# Minibinder mutations against HupE

The starting design is a 63-residue minibinder against the hydrogenase accessory protein HupE from Gammaproteobacteria.

Target sequence, possibly a single domain: MSTGLSQIGVRVVDAKTGNVPLLLTEIRHAVERLLDSGETHVIDLLALPLAPGEDKRIEQALGRGEASARVDALGPSEFQETAFAGVWLVTHFNAAGEIVGRFVEIAPVPEILQAPEADIRDGLRRLADALSGVNDAQ

Starting binder: GLKLSYDKKDLIVEIEDDNGSEFEFDYDTGKLEQKDKKSDKEYSEDDYQNFTYYAIYYALAHR

Predicted starting complex, target first:
Amino acid sequence: MSTGLSQIGVRVVDAKTGNVPLLLTEIRHAVERLLDSGETHVIDLLALPLAPGEDKRIEQALGRGEASARVDALGPSEFQETAFAGVWLVTHFNAAGEIVGRFVEIAPVPEILQAPEADIRDGLRRLADALSGVNDAQ
Amino acid sequence: GLKLSYDKKDLIVEIEDDNGSEFEFDYDTGKLEQKDKKSDKEYSEDDYQNFTYYAIYYALAHR
């Protein structure tokens, strides 16, 4: 009498719910807070333990809206409105073209697209200098 | 609030919070690390996400 192999009835604890449903749930709560109080929120996508292909599934779930922007600085920074108003996909690259920051930002407009007052004041000084140069050339 | 400073030469943002804890963000690698712990405060995932976001913001604003 042989003891046959008993099939171990292992229920696979599957992470099929993955990060996408969790991310969308957090975004929904953040959008609710944005509407209720004007509170903004940021989710760091690089901090998530993403399985292969989840980054593309996240992009697909978020979709694309009409607005985009690009800031060329230490490397390109790209801002893409998703299919959901107030929900933005933000990607920062270094000079070598590697991603160093990737976020979902919940706000009417991503904060970095707004010129800081200090930059505006510096621009005013440069504008004044440019006007002086033009006037001196008259 | 946070105290930030940016070293343009090394592309490093230093961050100090109200508890005196210190963090460092390296724009070349995208890594945020706690460098000094001067309190018992434990930092949440939301705290680290915000530190990283504002470090990048600060570097770009002061480039």
């Amino acid at each position: 009498m042989s003891t046959g192999l008993s099939q171990i009835g292992v229920r696979v604890v599957d992470a099929k719910t993955g990060n996408v449903p969790l991310l969308l749930t957090e975004i929904r709560h953040a959008v609710e807070r944005l509407l209720d109080s004007g509170e903004t929120h940021v989710i760091d996508l690089l901090a998530l333990p993403l399985a292969p292909g989840e980054d593309k599934r996240i992009e697909q779930a978020l979709g694309r809206g009409e607005a985009s922007a690009r800031v060329d600085a230490l490397g390109p920074s790209e801002f893409q409105e998703t299919a959901f108003a107030g929900v933005w996909l933000v990607t920062h690259f270094n000079a070598a073209g590697e991603i160093v920051g990737r976020f979902v930002e919940i706000a009417p407009v991503p904060e970095i697209l707004q010129a800081p007052e200090a930059d505006i004041r510096d621009g005013l000084r440069r504008l004044a200098d440019a006007l002086s140069g033009v006037n001196d050339a008259q | 609030g946070l105290k930030l400073s940016y070293d343009k030469k090394d592309l490093i943002v230093e961050i100090e919070d109200d508890n005196g804890s210190e963090f460092e963000f390296d724009y070349d690698t995208g890594k945020l690390e706690q460098k000094d712990k001067k309190s018992d405060k434990e930092y949440s995932e939301d705290d680290y996400q915000n530190f990283t976001y504002y470090a990048i913001y600060y570097a770009l604003a002061h480039r």

The binder lays its helix across target strands bearing Val42, His92 and Phe103, reaching the target's helical Glu111 and Ile112. Binder loops meet target Leu74, Asn94 and Val100. All structures and outcomes here come from computation, and none is confirmed by experiment. Each mutant is built on the current lead and compared with it.

## 1. I56V/L60G

Bottom line on I56V/L60G: poorer predicted binding. In the starting helix, Ile56 rests against target His92 and Phe103, and Leu60 against target Leu74 and Ile112. The mutant cannot be placed reliably. Both mutations remove nonpolar surface, and glycine can loosen a helix, but their effects cannot be separated.

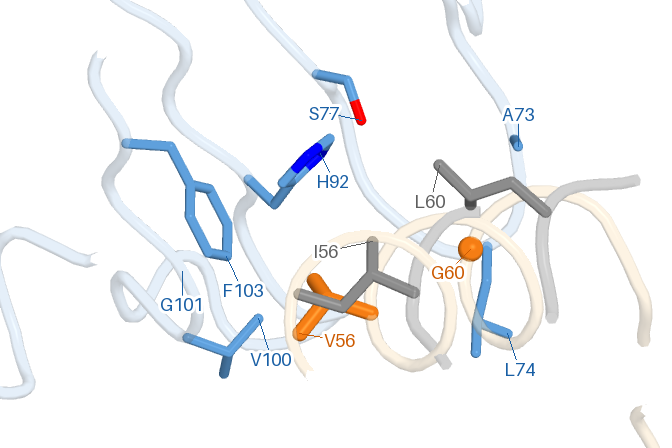
I56V/L60G near target Leu74, His92 and Phe103, with old side chains gray, new ones orange and target residues blue. Only one of the repeated predictions is pictured each time, with dashes for its possible hydrogen bonds; some don't hold up in repeat predictions, and the text doesn't count them.

## 2. Y57I

The Y57I form is predicted to grip the target about as tightly. Tyr57, on the binder helix, touches target Glu111 and Ile112, while isoleucine keeps only Ile112. The aromatic ring seems dispensable, and the lead is unchanged.

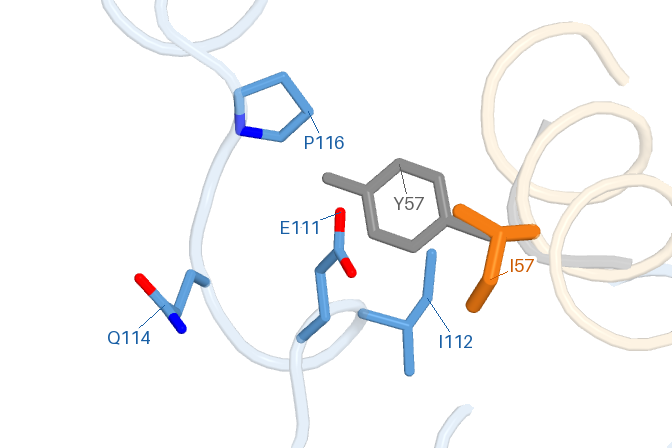
Y57I beside target Glu111 and Ile112.

## 3. L60I

Comment attached to L60I: seems to help predicted binding. The side chain stays against target Ile112 but trades target Leu74 for Ala73. Isoleucine is the same size as leucine and branches nearer the backbone, which may suit this nonpolar patch. This mutant becomes the current lead.

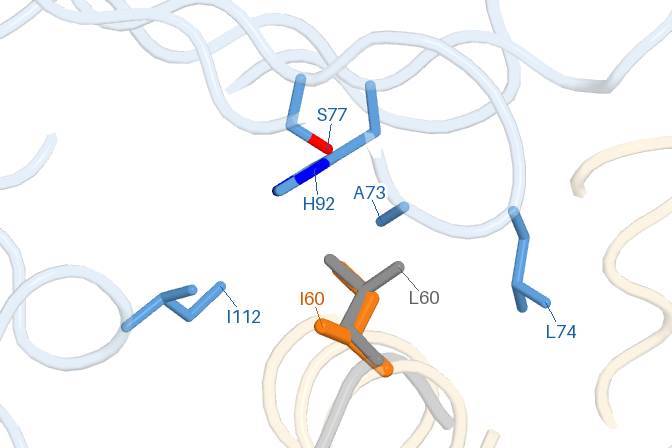
L60I among target Ala73, Leu74 and Ile112.

## 4. Y57H

Y57H — predicted call: no real difference. In the current lead, Tyr57 leans on target Ile112, and histidine reaches both that residue and target Glu111. The position evidently tolerates a smaller, more polar ring. Tyrosine stays.

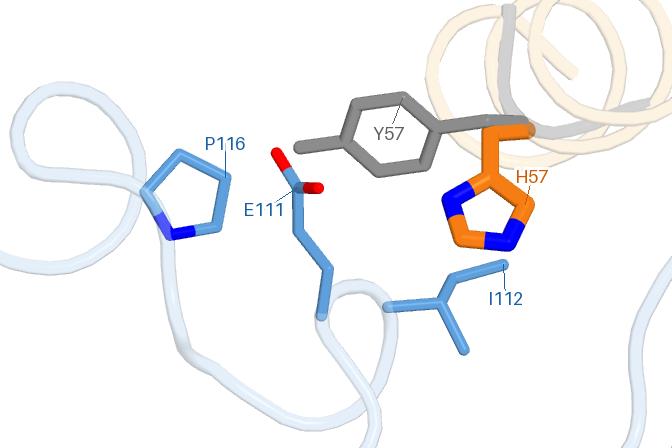
Y57H beside target Glu111 and Ile112.

## 5. D28I/Q49I

Bottom line on D28I/Q49I: predicted binding essentially unaffected. Binder loop residue 28 keeps its backbone hydrogen bond to target Asn94. On the helix, Gln49 touches target Ile43 and Asp44 and hydrogen-bonds to the Asp44 backbone, whereas isoleucine merely rests against Asp44. Binder Arg63 also loses target Leu74. Neither mutation is kept.

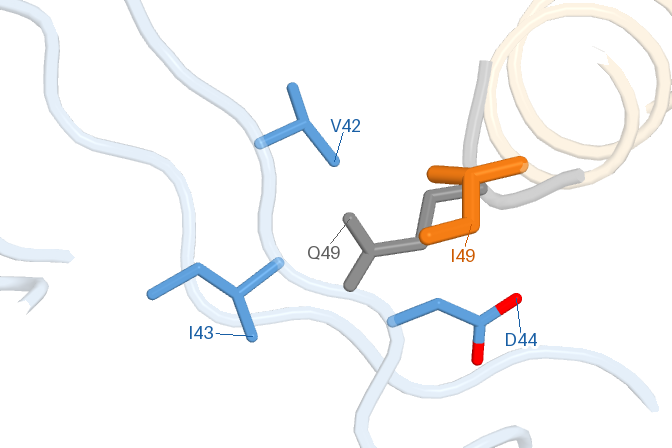
The Q49I mutation by target Val42, Ile43 and Asp44.

## 6. Y6K

The Y6K form is expected to hold the target less tightly. Tyr6, on the binder's first strand, only grazes target Leu74, yet lysine leaves the placement of the binder uncertain. A charge may be unwelcome beside leucine, or the ring may support the binder's fold.

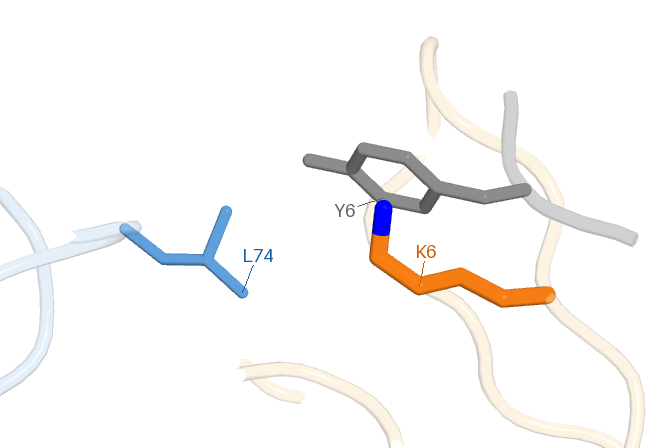
Y6K near target Leu74.

## 7. Y54E

Comment attached to Y54E: seems not to matter for modelled binding. Tyr54, on the binder helix, only brushes target Glu111 in the current lead, and glutamate makes no consistent contact. There is apparently little to lose here. The lead stands.

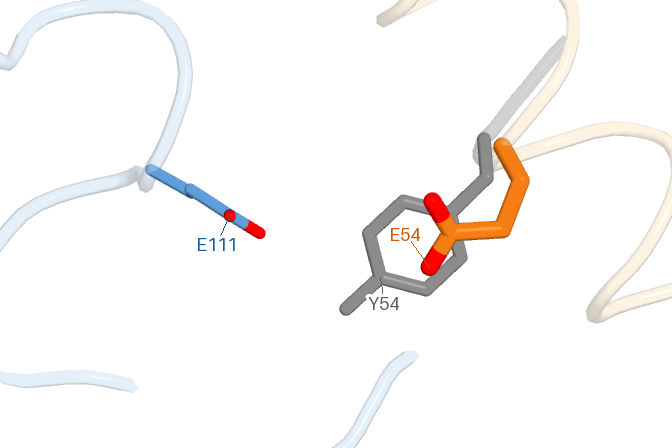
Y54E near target Glu111.

## 8. I56E

I56E — predicted call: far worse. Ile56 sits against the rings of target His92 and Phe103, and with glutamate no dependable binding arrangement emerges. The likely cost is burying a carboxylate, which prefers water, where a hydrocarbon side chain fits.

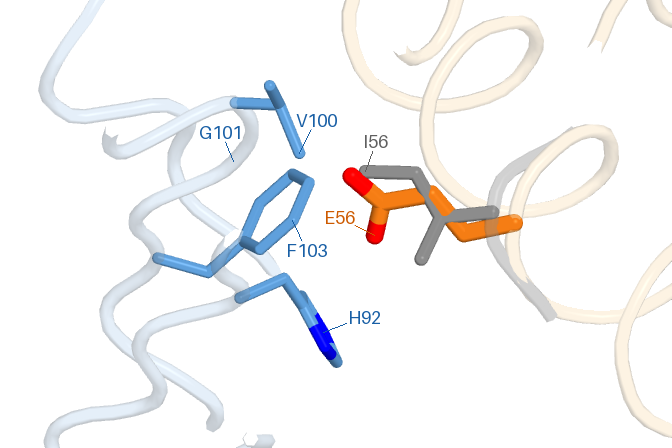
I56E laid onto the earlier design's pose, by target His92 and Phe103.

## 9. Q49A

Bottom line on Q49A: improved predicted binding. Alanine gives up glutamine's contact with target Ile43 and its hydrogen bond to the target Asp44 backbone, retaining only a touch on Asp44. The contacts do not explain the gain, though alanine's preference for helices may contribute. This mutant becomes the current lead.

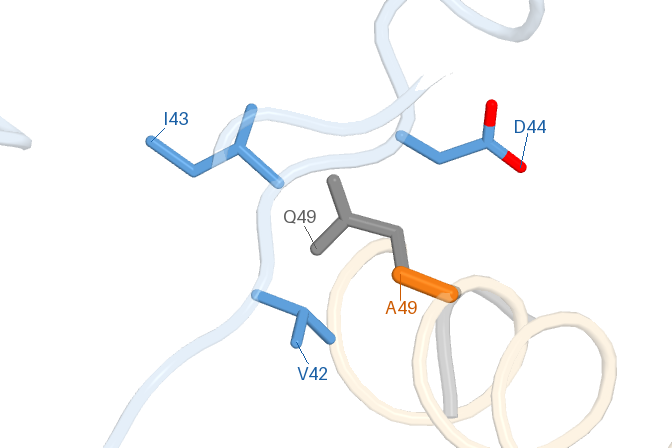
Q49A by target Val42, Ile43 and Asp44.

## 10. Y27L

The Y27L form is modelled to grip the target about as tightly. From its binder loop, Tyr27 spans target Leu74, Asn94 and Val100, while leucine reaches only Leu74. That target residue also gains binder Ile60 and loses binder Arg63. Keeping nonpolar cover on Leu74 may be enough. Tyrosine is retained.

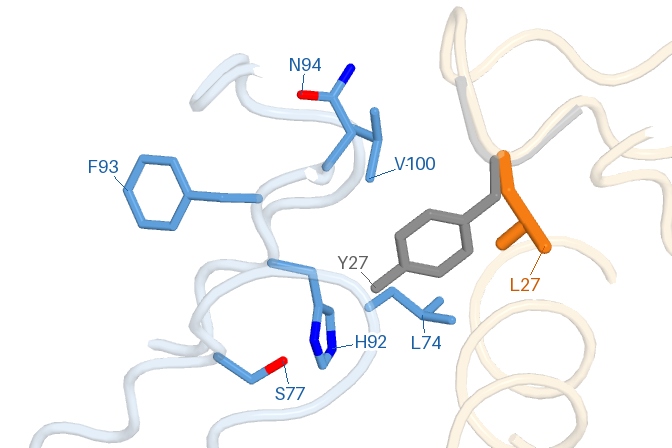
Y27L among target Leu74, Asn94 and Val100.

## 11. A59F

Comment attached to A59F: seems to hurt predicted binding badly. Ala59, on the binder helix, just reaches target Leu74. Phenylalanine presses against it and the binder shifts. Binder Leu11 gains Leu74 as Tyr27 loses it, binder Thr52 leaves target Phe103, and binder Asp46 moves away from target Glu26. The ring probably needs more room than exists.

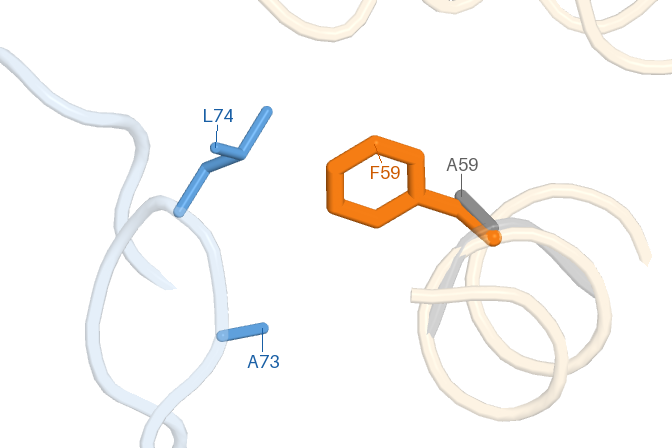
A59F by target Ala73 and Leu74, with the old binder laid onto the new pose.

## 12. F25K

F25K — predicted call: much worse. Phe25, on the binder's third strand, has only a glancing contact with target Val100, but the lysine mutant has no trustworthy placement. So small a contact hardly explains the loss, and the ring may instead stabilize the binder's core.

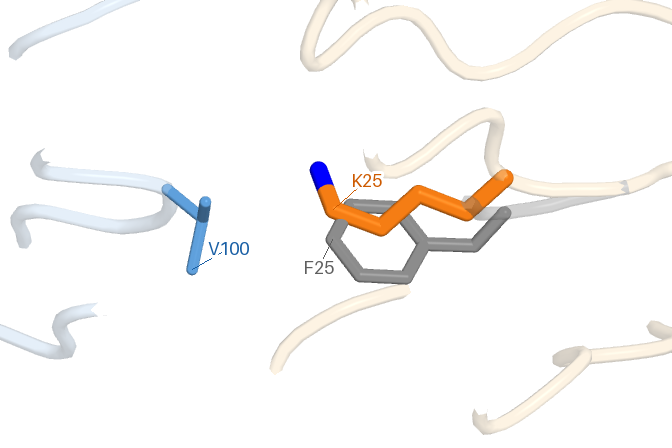
F25K laid onto the earlier design's pose, near target Val100.

## 13. I56Q

Bottom line on I56Q: poorer computed binding. Glutamine keeps isoleucine's contact with target His92 and adds a hydrogen bond to the target Val100 backbone, but loses target Phe103. Together with the glutamate result, this suggests a preference for nonpolar packing that a hydrogen bond cannot replace.

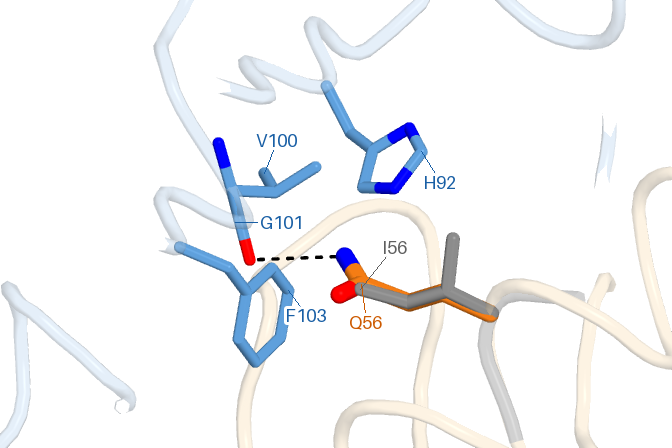
I56Q among target His92, Val100 and Phe103.

## 14. R63H

The R63H form is predicted to grip the target more tightly. At the binder's C-terminus, Arg63 lies against target Ala73 and Leu74. Histidine keeps only Leu74, which binder Leu11 now also meets. A compact, mostly neutral ring may suit this nonpolar loop better than a long charged chain. This mutant becomes the current lead.

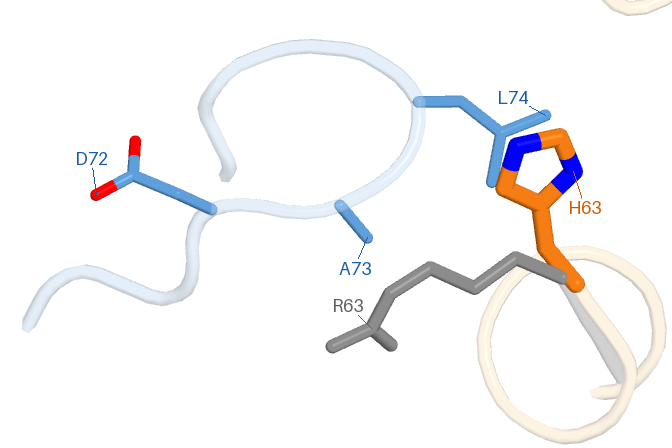
R63H beside target Asp72, Ala73 and Leu74.

## 15. D46E/A59E

Comment attached to D46E/A59E: seems to hurt modelled binding severely. On the binder helix, Asp46 lies near the like-charged target Glu26, while Glu46 meets target His41 instead. Glu59 presses on target Leu74, which alanine only skims, and binder His63 gains target Ala73. Crowding at position 59 would echo A59F, but neither mutation is tested alone.

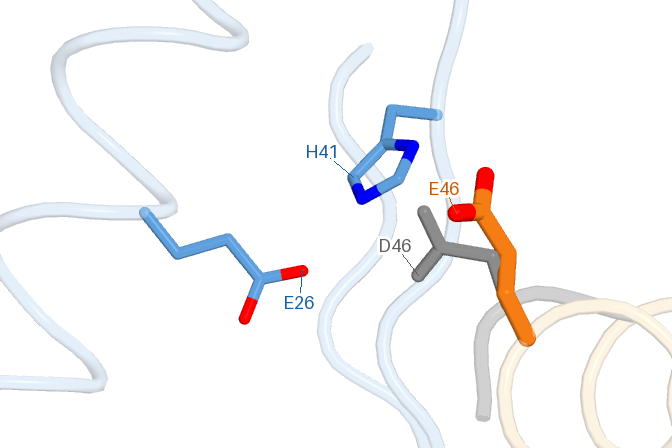
The D46E mutation by target Glu26 and His41.

## 16. A49P

A49P — predicted call: worse. Ala49 lightly touches target Val42, Asp44 and Phe103, whereas proline holds no lasting contact. Binder Thr52 loses Phe103, and binder Tyr54 loses the hydrogen bond it makes to target Glu111 in this lead. Binder Tyr6 gains target Leu74, and binder Asp46 leaves target Glu26. Proline, lacking a backbone NH, probably distorts the helix.

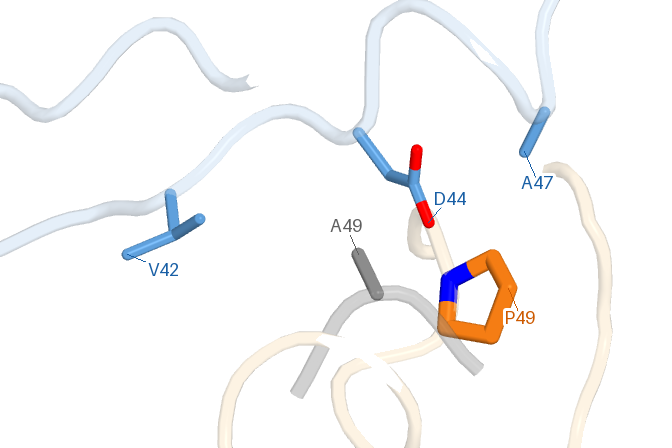
A49P near target Val42 and Asp44.

## 17. D28G

Bottom line on D28G: predicted binding about the same. Glycine preserves the loop's hydrogen bond to target Asn94, as isoleucine did, which fits a bond made through the binder backbone. Binder Tyr27 adds a hydrogen bond to the target Phe93 backbone without evident benefit. Aspartate stays.

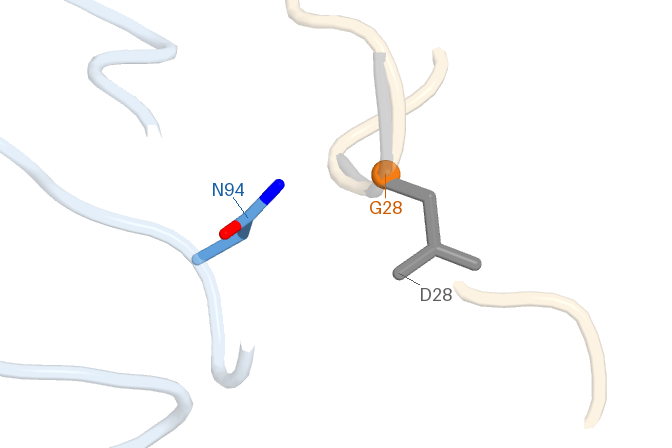
D28G beside target Asn94.

## 18. Y6F/T52K

The Y6F/T52K form is expected to hold the target more tightly. Phe6 settles against target Leu74, which tyrosine only grazes. On the helix, Lys52 keeps threonine's contact with target Phe103 and adds a salt bridge to target Asp44 and a hydrogen bond to the target Val100 backbone. Binder His63 gains target Ala73, while binder Leu11 loses Leu74. Either mutation could account for the gain, and both are kept.

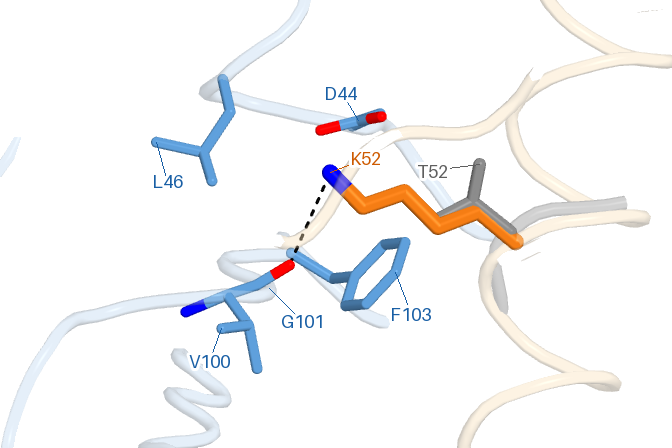
The T52K mutation among target Asp44, Val100 and Phe103.

## What the target favors

The best design carries Y6F/Q49A/T52K/L60I/R63H. It is predicted to bind far better than the starting design, with a confidently modelled interface.

Final binder: GLKLSFDKKDLIVEIEDDNGSEFEFDYDTGKLEQKDKKSDKEYSEDDYANFKYYAIYYAIAHH

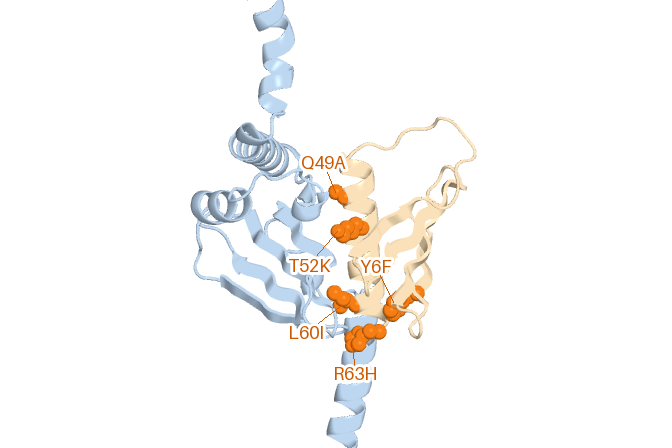
The final complex, with the target pale blue, the binder pale orange and side chains that differ from the start as orange spheres.

The predictions favor nonpolar packing from the binder helix, with Ile56 against target His92 and Phe103, and Ile60 against target Ala73 and Ile112. Binder Phe6, Tyr27 and His63 surround target Leu74. Binder Lys52 complements target Asp44, although its benefit is seen only together with Phe6. Binder Tyr53 lies against target Val42 and Phe103 and hydrogen-bonds to target Glu105 and the Glu111 backbone, but is never varied.

Alanine is favored at binder positions 49 and 59, and an aromatic ring over lysine at 6 and 25. Positions 27, 28, 54 and 57 tolerate the replacements tried. The predictions argue against polar or charged side chains at 56, bulk at 59 and proline at 49.